Q: The target is a Microbacterium protein containing a centromere-binding protein ParB C-terminal domain: MPANGSPQTAAKAGKTYYLPKGLHARLKAAWWATREHPTLSAVVASVLETEAARREREFNDGQPFSIAAAPLGPRARGVDGESHTYYIPLTVHERFVSSWVGTRAEQPAAASVSALAAELLEAEAGRLEREFNDGQPFPPAPPRARGVDPTAARRQGEIMSEIWQQRRSEK

The starting minibinder has 69 residues: MSRSKEEILARYLPELIEALEDGEDEEVLEVLREMMREGGFTIEEIAEFFREMGFDESFIERMERRLRR

Computed backbone of the complex, before any changes:
């Protein structure tokens, strides 16, 4: 049974991760220079979904973990970090969090969802640097760097508008 | 009522989505400020909008703080 989730119209939302200072800019620069995904948030969604799938295969017989919500843990050791928000499918975020909660005994190195996300995003930036830039940092992305997928943006806007109108009419 | 809040929201949502997709708080804030100016959205209405759409409280609190400046 291929693709059994909601169609591409599944709602997206801003999900925030506490990341080491500089990681967001590094990842954005790498994404901009390589454009393997249409937007920076798509990079993040892809990275998180890939890790969730790996944990499902390795520790849950290929099945989704029980849905879990974990609070953001205490700030990981990274002394000074900052919050960054990415606009990703709710289902990807939920799947990622559930996979971390469900595998903490087997994969204890990341003390929080944010610590795991940071580790994965750092690895992705590094991969792009190695594969496309001889291991060197990319130049900063320009201001207002836009990787928009206009069709996707309109579709998500229609979903958000419809939800909001419905909720206001119910009040 | 020539311009309802629903009509204003519909006009700005594509640009808001583009800003959100690129992870740029400043561009998101620019769009939100225009929505407030043109559509009369209050900070509280914007926060409730994001909450209903499933955005986390960390983002919402950061936007509220920035919009009050």

Where do they meet?

A: The target offers a hydrophobic patch around Tyr87, Met160 and Trp164, a strand edge from Gly14 to Thr16, and basic residues including Lys12, Lys28 and Arg146. All structures and outcomes here come from a model's assessment of the interface, without lab measurement.

Q: The first step puts glutamine in place of binder Glu6 and lysine in place of Glu27. Glu6 touches target Trp164 and Gln165, while Glu27 pairs with target Arg146. What happens?

A: Predicted binding is unchanged, so the start remains the working design. Lys27 sits near target Arg144 despite their like charges, suggesting the original salt bridge is dispensable.

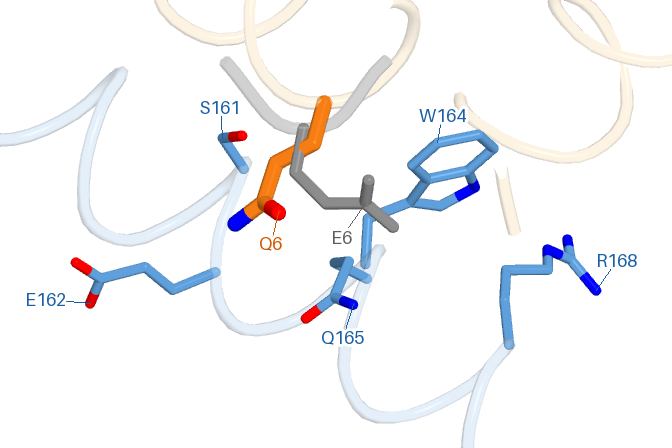
Glutamine in place of Glu6 near target Trp164 and Gln165, with the old side chain gray, the new orange and the target blue. Dashes in these pictures mark polar contacts in a single prediction; only those that persist from model to model count as bonds in the text.

Q: What about asparagine in place of both Gly54, whose backbone bonds to target Lys15, and Phe59, which rests on target Thr85?

A: The design ranks far worse. Asn54 touches target Ala13, and Asn59 hydrogen-bonds to target Gly14 and Thr16. These bonds may not repay the lost phenyl packing, though neither substitution is isolated.

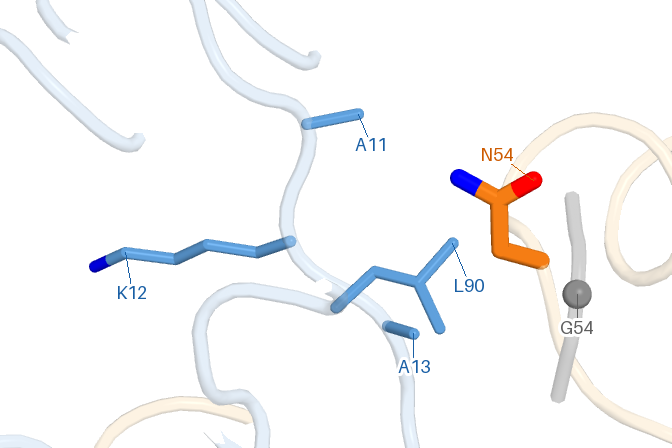
Asparagine in place of Gly54 near target Ala13 and Leu90.

Q: And methionine in place of Glu24, with leucine in place of Asp56? Glu24 pairs with target Lys28, and Asp56 hydrogen-bonds to target Gly14 and Thr16.

A: Predicted binding is greatly reduced. The model cannot place this binder reliably, so losing those polar contacts is only a possible cause.

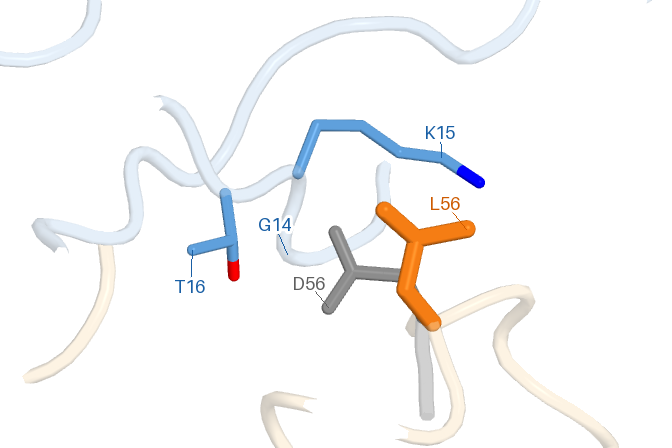
Leucine in place of Asp56, overlaid on the earlier pose beside target Gly14, Lys15 and Thr16.

Q: Next is phenylalanine in place of Glu48, which has no stable contact, and methionine in place of Phe59, the neighbor of target Thr85.

A: This design is much less likely to bind, by the model. Its placement is uncertain, leaving no contacts to explain why.

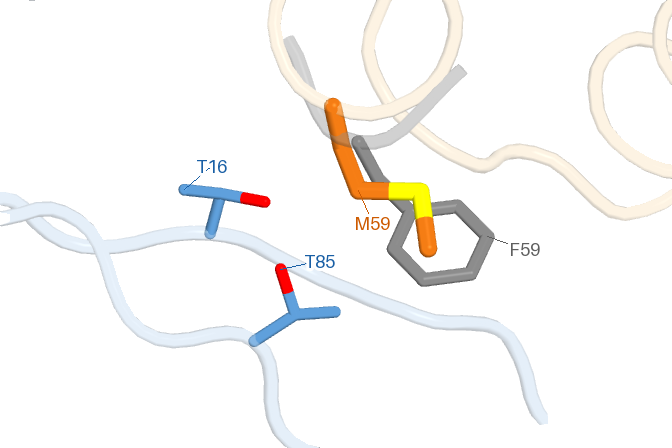
Methionine in place of Phe59, overlaid on the earlier pose beside target Thr16 and Thr85.

Q: What of phenylalanine in place of Glu18 and isoleucine in place of Phe55? Glu18 pairs with target Arg146, and Phe55 nestles among target Ala13, Gly14, Tyr87 and Met160.

A: The pair is predicted to be harmful. Phe18 meets target Val148, Pro150 and Ala153, but Ile55 keeps only Tyr87. The shorter, branched side chain may fail to reach the strand.

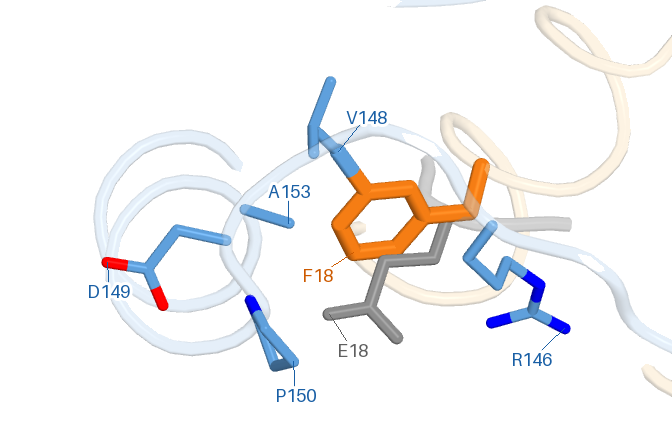
Phenylalanine in place of Glu18 near target Val148, Pro150 and Ala153.

Q: Now arginine goes in place of Glu18, and leucine in place of Glu24 and Glu52. These glutamates contact target Arg146, Lys28 and Arg167, respectively.

A: Predicted binding is reduced. Leu24 touches target Arg144 and Arg146, and Leu52 touches target Trp164 and Arg167. Charge may be responsible, since Arg18 sits near the positive Arg146 and the Lys28 salt bridge disappears.

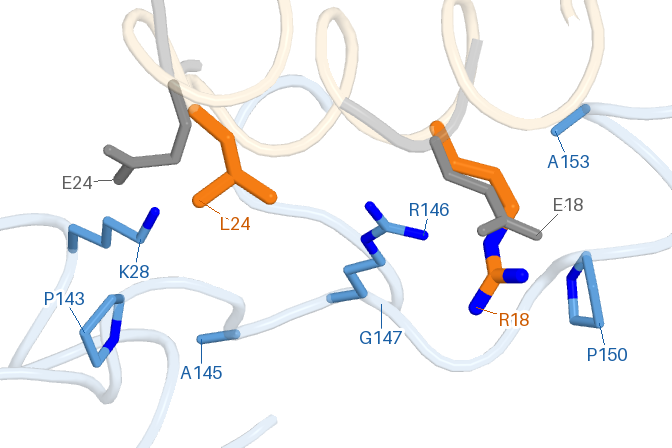
Arginine in place of Glu18 and leucine in place of Glu24 near target Lys28 and Arg146.

Q: How about valine in place of Ile17 and threonine in place of Asp22? Ile17 touches target Tyr87, Ala153, Gln156 and Met160, while Asp22 contacts target Lys28, Arg146 and Gly147.

A: Predicted binding is greatly improved, and this becomes the working design. Val17 keeps those neighbors except Met160, and Thr22 keeps Arg146. The backbone of binder Gly23 gains a hydrogen bond to target His84. The loop may settle better, but neither substitution earns the credit alone.

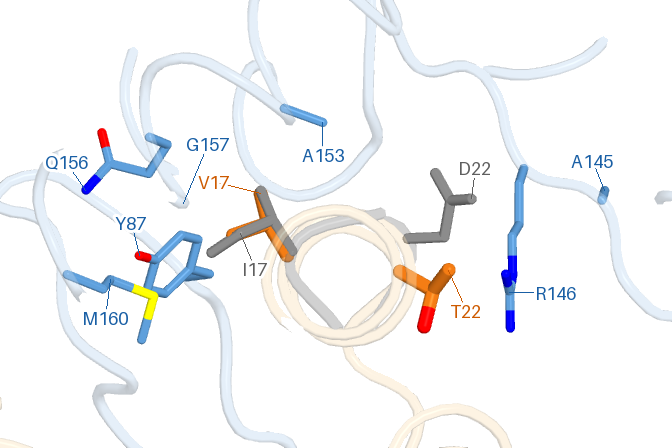
Valine in place of Ile17 and threonine in place of Asp22 near target Tyr87, Arg146 and Ala153.

Q: The next step puts glycine in place of Glu30, aspartate in place of Glu48 and glutamate in place of Asp56. The originals bond to target Arg144, Lys171 and the strand edge, respectively.

A: It ranks worse than the working design. Both salt bridges vanish, and Glu56 holds target Thr16 but loses the backbone pairing with Gly14. Any of these could matter, as could glycine loosening the helix.

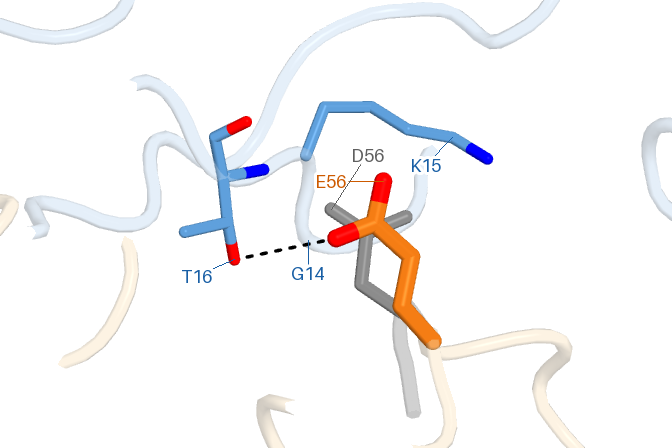
Glutamate in place of Asp56 beside target Gly14, Lys15 and Thr16.

Q: And aspartate in place of Glu18, now only grazing the target, with leucine in place of the strand-bound Asp56?

A: The design is predicted to bind far more weakly. Asp18 stays peripheral, while Leu56 merely brushes target Thr16. Leucine's side chain cannot hydrogen-bond, and the backbone pairing goes too, making position 56 the likelier cause.

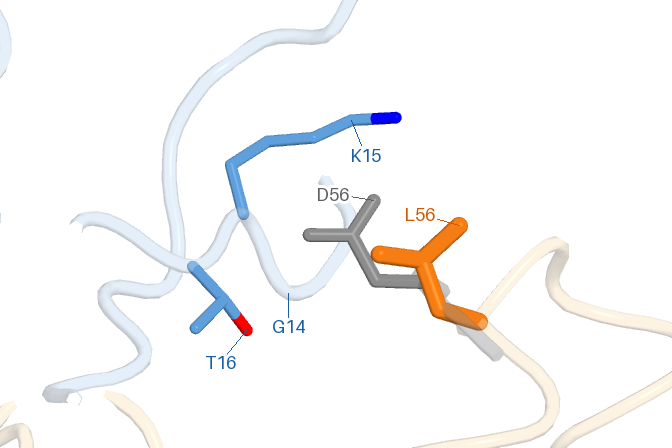
Leucine in place of Asp56 beside target Gly14, Lys15 and Thr16.

Q: What about glutamine in place of Glu24, valine in place of Phe49 and tryptophan in place of Phe59? On the target, Glu24 contacts His24 and Lys28, Phe49 covers Met160 and Trp164, and Phe59 meets Thr85.

A: Together they are predicted to be very harmful. Gln24 loses the salt bridge, Val49 loses Met160, and Trp59 still meets Thr85. Lost charge and poorer hydrophobic fit may both contribute.

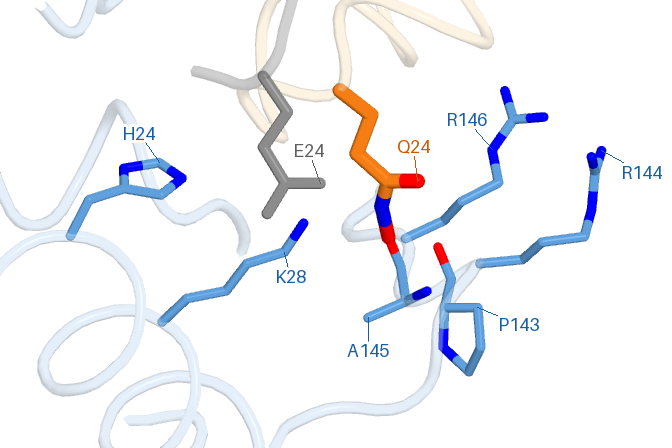
Glutamine in place of Glu24 near target His24, Lys28 and Ala145.

Q: Next come valine in place of Met53, methionine in place of Phe55 and aspartate in place of Ser58. On the target, Met53 touches Met160, Ile163 and Trp164, Phe55 spans strand and hydrophobic patch, and Ser58 bonds to Thr16.

A: This ranks better and becomes the working design. Val53 retains Met160 and Ile163, Met55 touches target Gly14 and Tyr87, and Asp58 lies against Thr16. Binder Gly54 now pairs backbones with Gly14, so the combination may align the loop better with the strand.

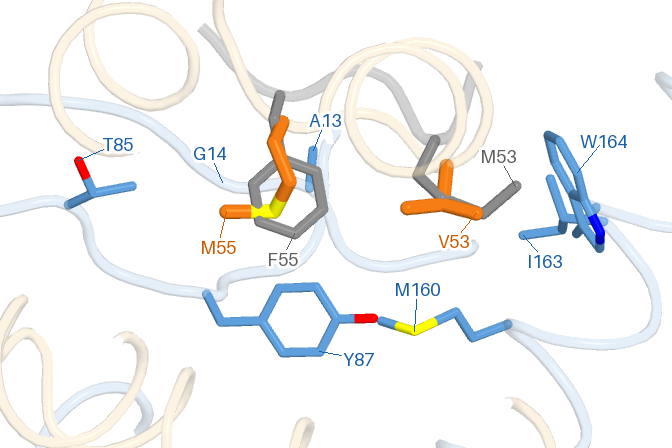
Valine in place of Met53 and methionine in place of Phe55 near target Gly14, Tyr87 and Met160.

Q: What of valine in place of Glu6, glycine in place of Glu21 and glutamine in place of that Met55? Glu6 grazes target Trp164, while Glu21 engages target Lys12, Thr39, Ser41 and Tyr87.

A: Predicted binding is sharply reduced. Val6 touches Trp164, but Gly21 keeps only backbone bonds to Ser41. Gln55 bonds to target Gly14 and leaves Tyr87. Removing Glu21's side chain and making position 55 polar are both plausible causes.

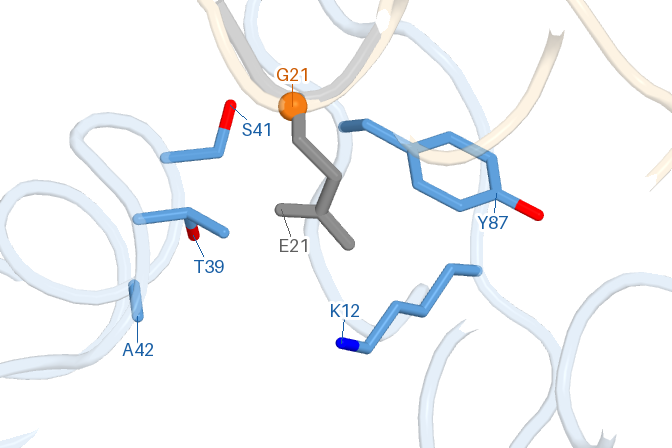
Glycine in place of Glu21 near target Lys12, Thr39, Ser41 and Tyr87.

Q: Suppose valine in place of Glu6 comes instead with aspartate in place of Glu24, the partner of target His24 and Lys28?

A: That is predicted to be harmless, and the working design stays. Val6 again meets target Trp164, and Asp24 keeps both partners, suggesting either acid serves.

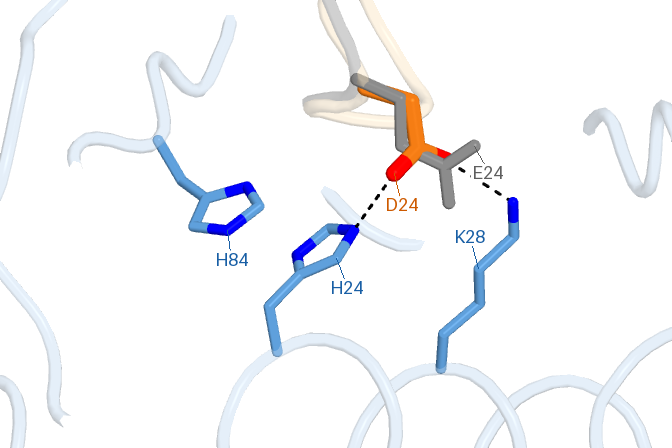
Aspartate in place of Glu24 near target His24, Lys28 and His84.

Q: And aspartate in place of Glu24 with alanine in place of Glu52, which touches target Trp164 and pairs with Arg167 and Lys171?

A: Predicted binding is essentially unchanged, and neither is kept. Ala52 still touches Trp164 and Arg167, so its salt bridges appear dispensable.

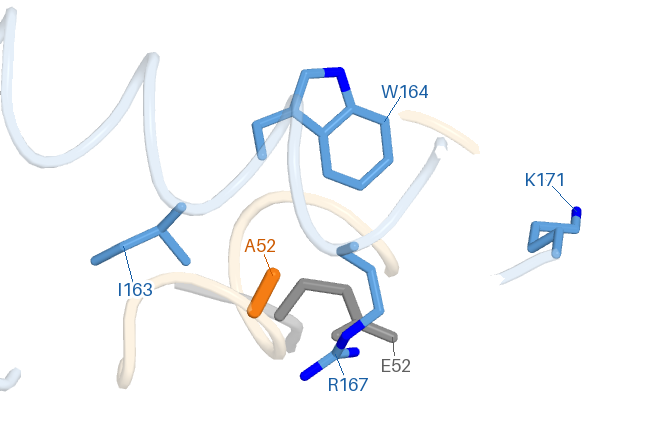
Alanine in place of Glu52 near target Trp164, Arg167 and Lys171.

Q: How about proline in place of Glu15, which pairs with target Arg146, and alanine in place of Arg62, which hydrogen-bonds to target Thr16 and Thr85?

A: The design is less likely to bind, by the model. Neither new residue holds a stable contact. The missing bonds may explain it, and proline may also distort the helix.

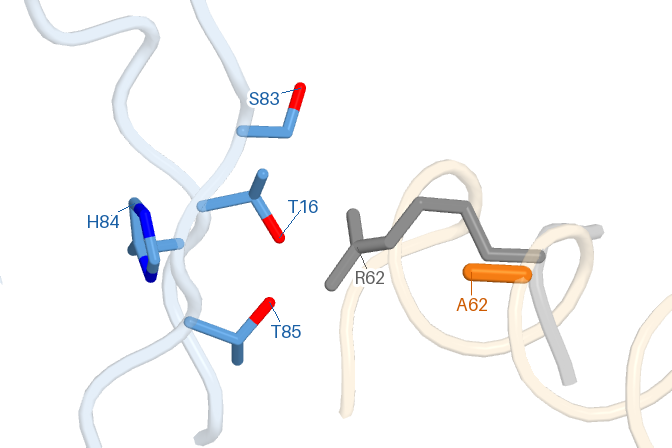
Alanine in place of Arg62 near target Thr16, Ser83 and Thr85.

Q: Now isoleucine goes in place of Glu6, threonine in place of Leu20 and aspartate in place of Glu21. Glu6 skims target Trp164, the others touch target Tyr87, and Glu21 also pairs with target Lys12.

A: It ranks worse, and the binder shifts. Ile6 meets target Ile163 and Arg167, while Thr20 hardly reaches Tyr87. Asp21 loses Lys12 and approaches the negative target Asp149, suggesting that length matters alongside charge.

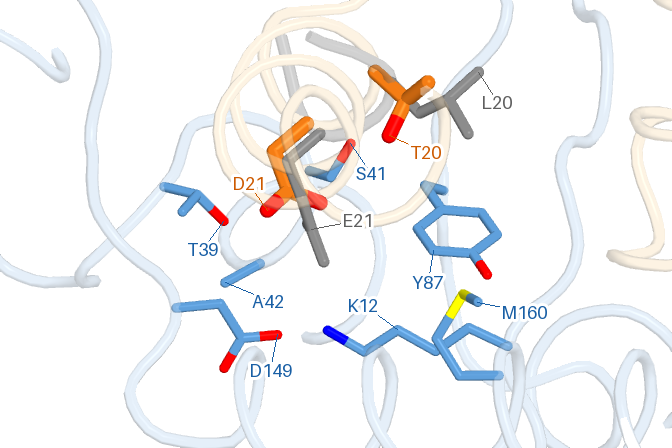
Aspartate in place of Glu21 and threonine in place of Leu20 near target Lys12, Tyr87 and Asp149.

Q: What about isoleucine in place of Glu18, beside target Ala153, and methionine in place of Gly54, which pairs with target Gly14?

A: It ranks about the same and is not carried forward. Ile18 adds target Arg146 and Val148, and Met54 adds target Ala13 and Leu90. The backbone pairing survives, which may be why the bulk is tolerated.

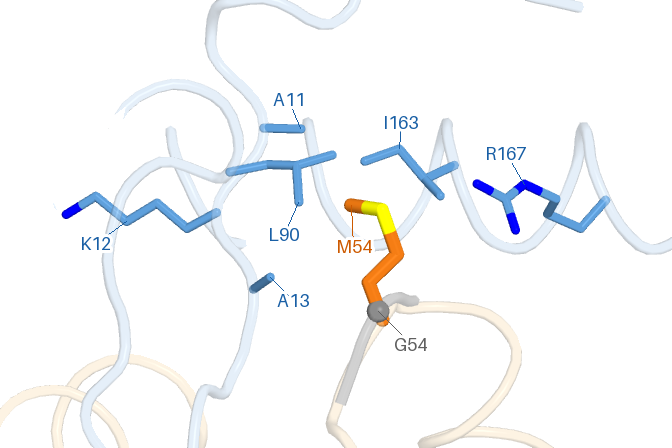
Methionine in place of Gly54 near target Ala13 and Leu90.

Q: And tyrosine in place of Phe59, against target Thr85, with tryptophan in place of Glu61, which has no lasting contact?

A: The design is predicted to bind more weakly. Tyr59 still meets Thr85 and Trp61 finds no partner, while binder Gly23 and Arg62 lose target His84 and Ser83, respectively. The contacts give no clear cause.

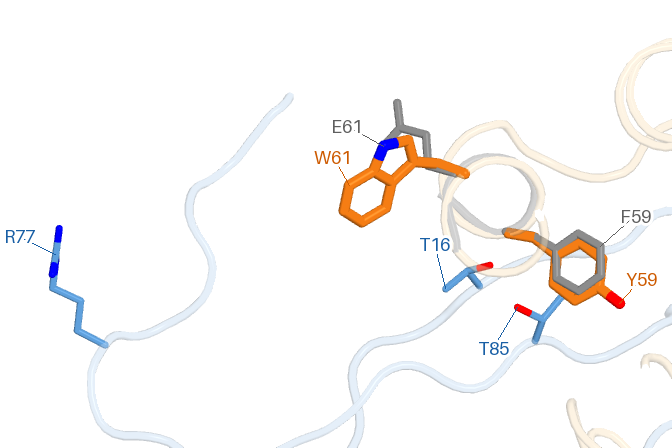
Tyrosine in place of Phe59 and tryptophan in place of Glu61, with target Thr16, Arg77 and Thr85.

Q: Which design ranks best overall?

A: The one carrying Val17, Thr22, Val53, Met55 and Asp58, which ranks far better than the start and has a confidently predicted interface: MSRSKEEILARYLPELVEALETGEDEEVLEVLREMMREGGFTIEEIAEFFREVGMDEDFIERMERRLRR

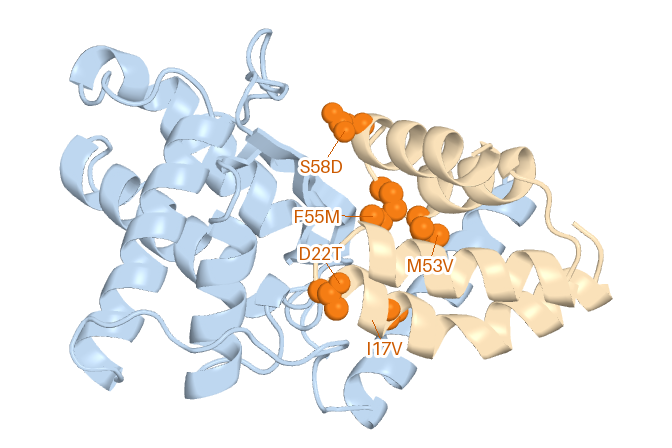
The final complex, with the target pale blue, the binder pale orange and the substituted side chains as orange spheres.

Q: What does this target want from a binder?

A: The predictions favor hydrophobic side chains at binder positions 13, 17, 20, 49, 53 and 55, on and around the target's Tyr87, Met160 and Trp164. Fit seems to matter more than bulk. Along the target's strands, they favor backbone pairing from binder position 54, hydrogen bonds from Asp56 and Arg62, and phenylalanine at 59. Target Lys12 and Lys28 suit glutamate at binder position 21 and either acid at 24, with threonine at 22 between them.

Binder positions 6, 27 and 52 appear more forgiving. Because substitutions come in groups, individual blame is inferred, but the predictions disfavor shortening Glu21, neutralizing position 24, making 20 or 55 polar, and replacing Asp56 or Phe59.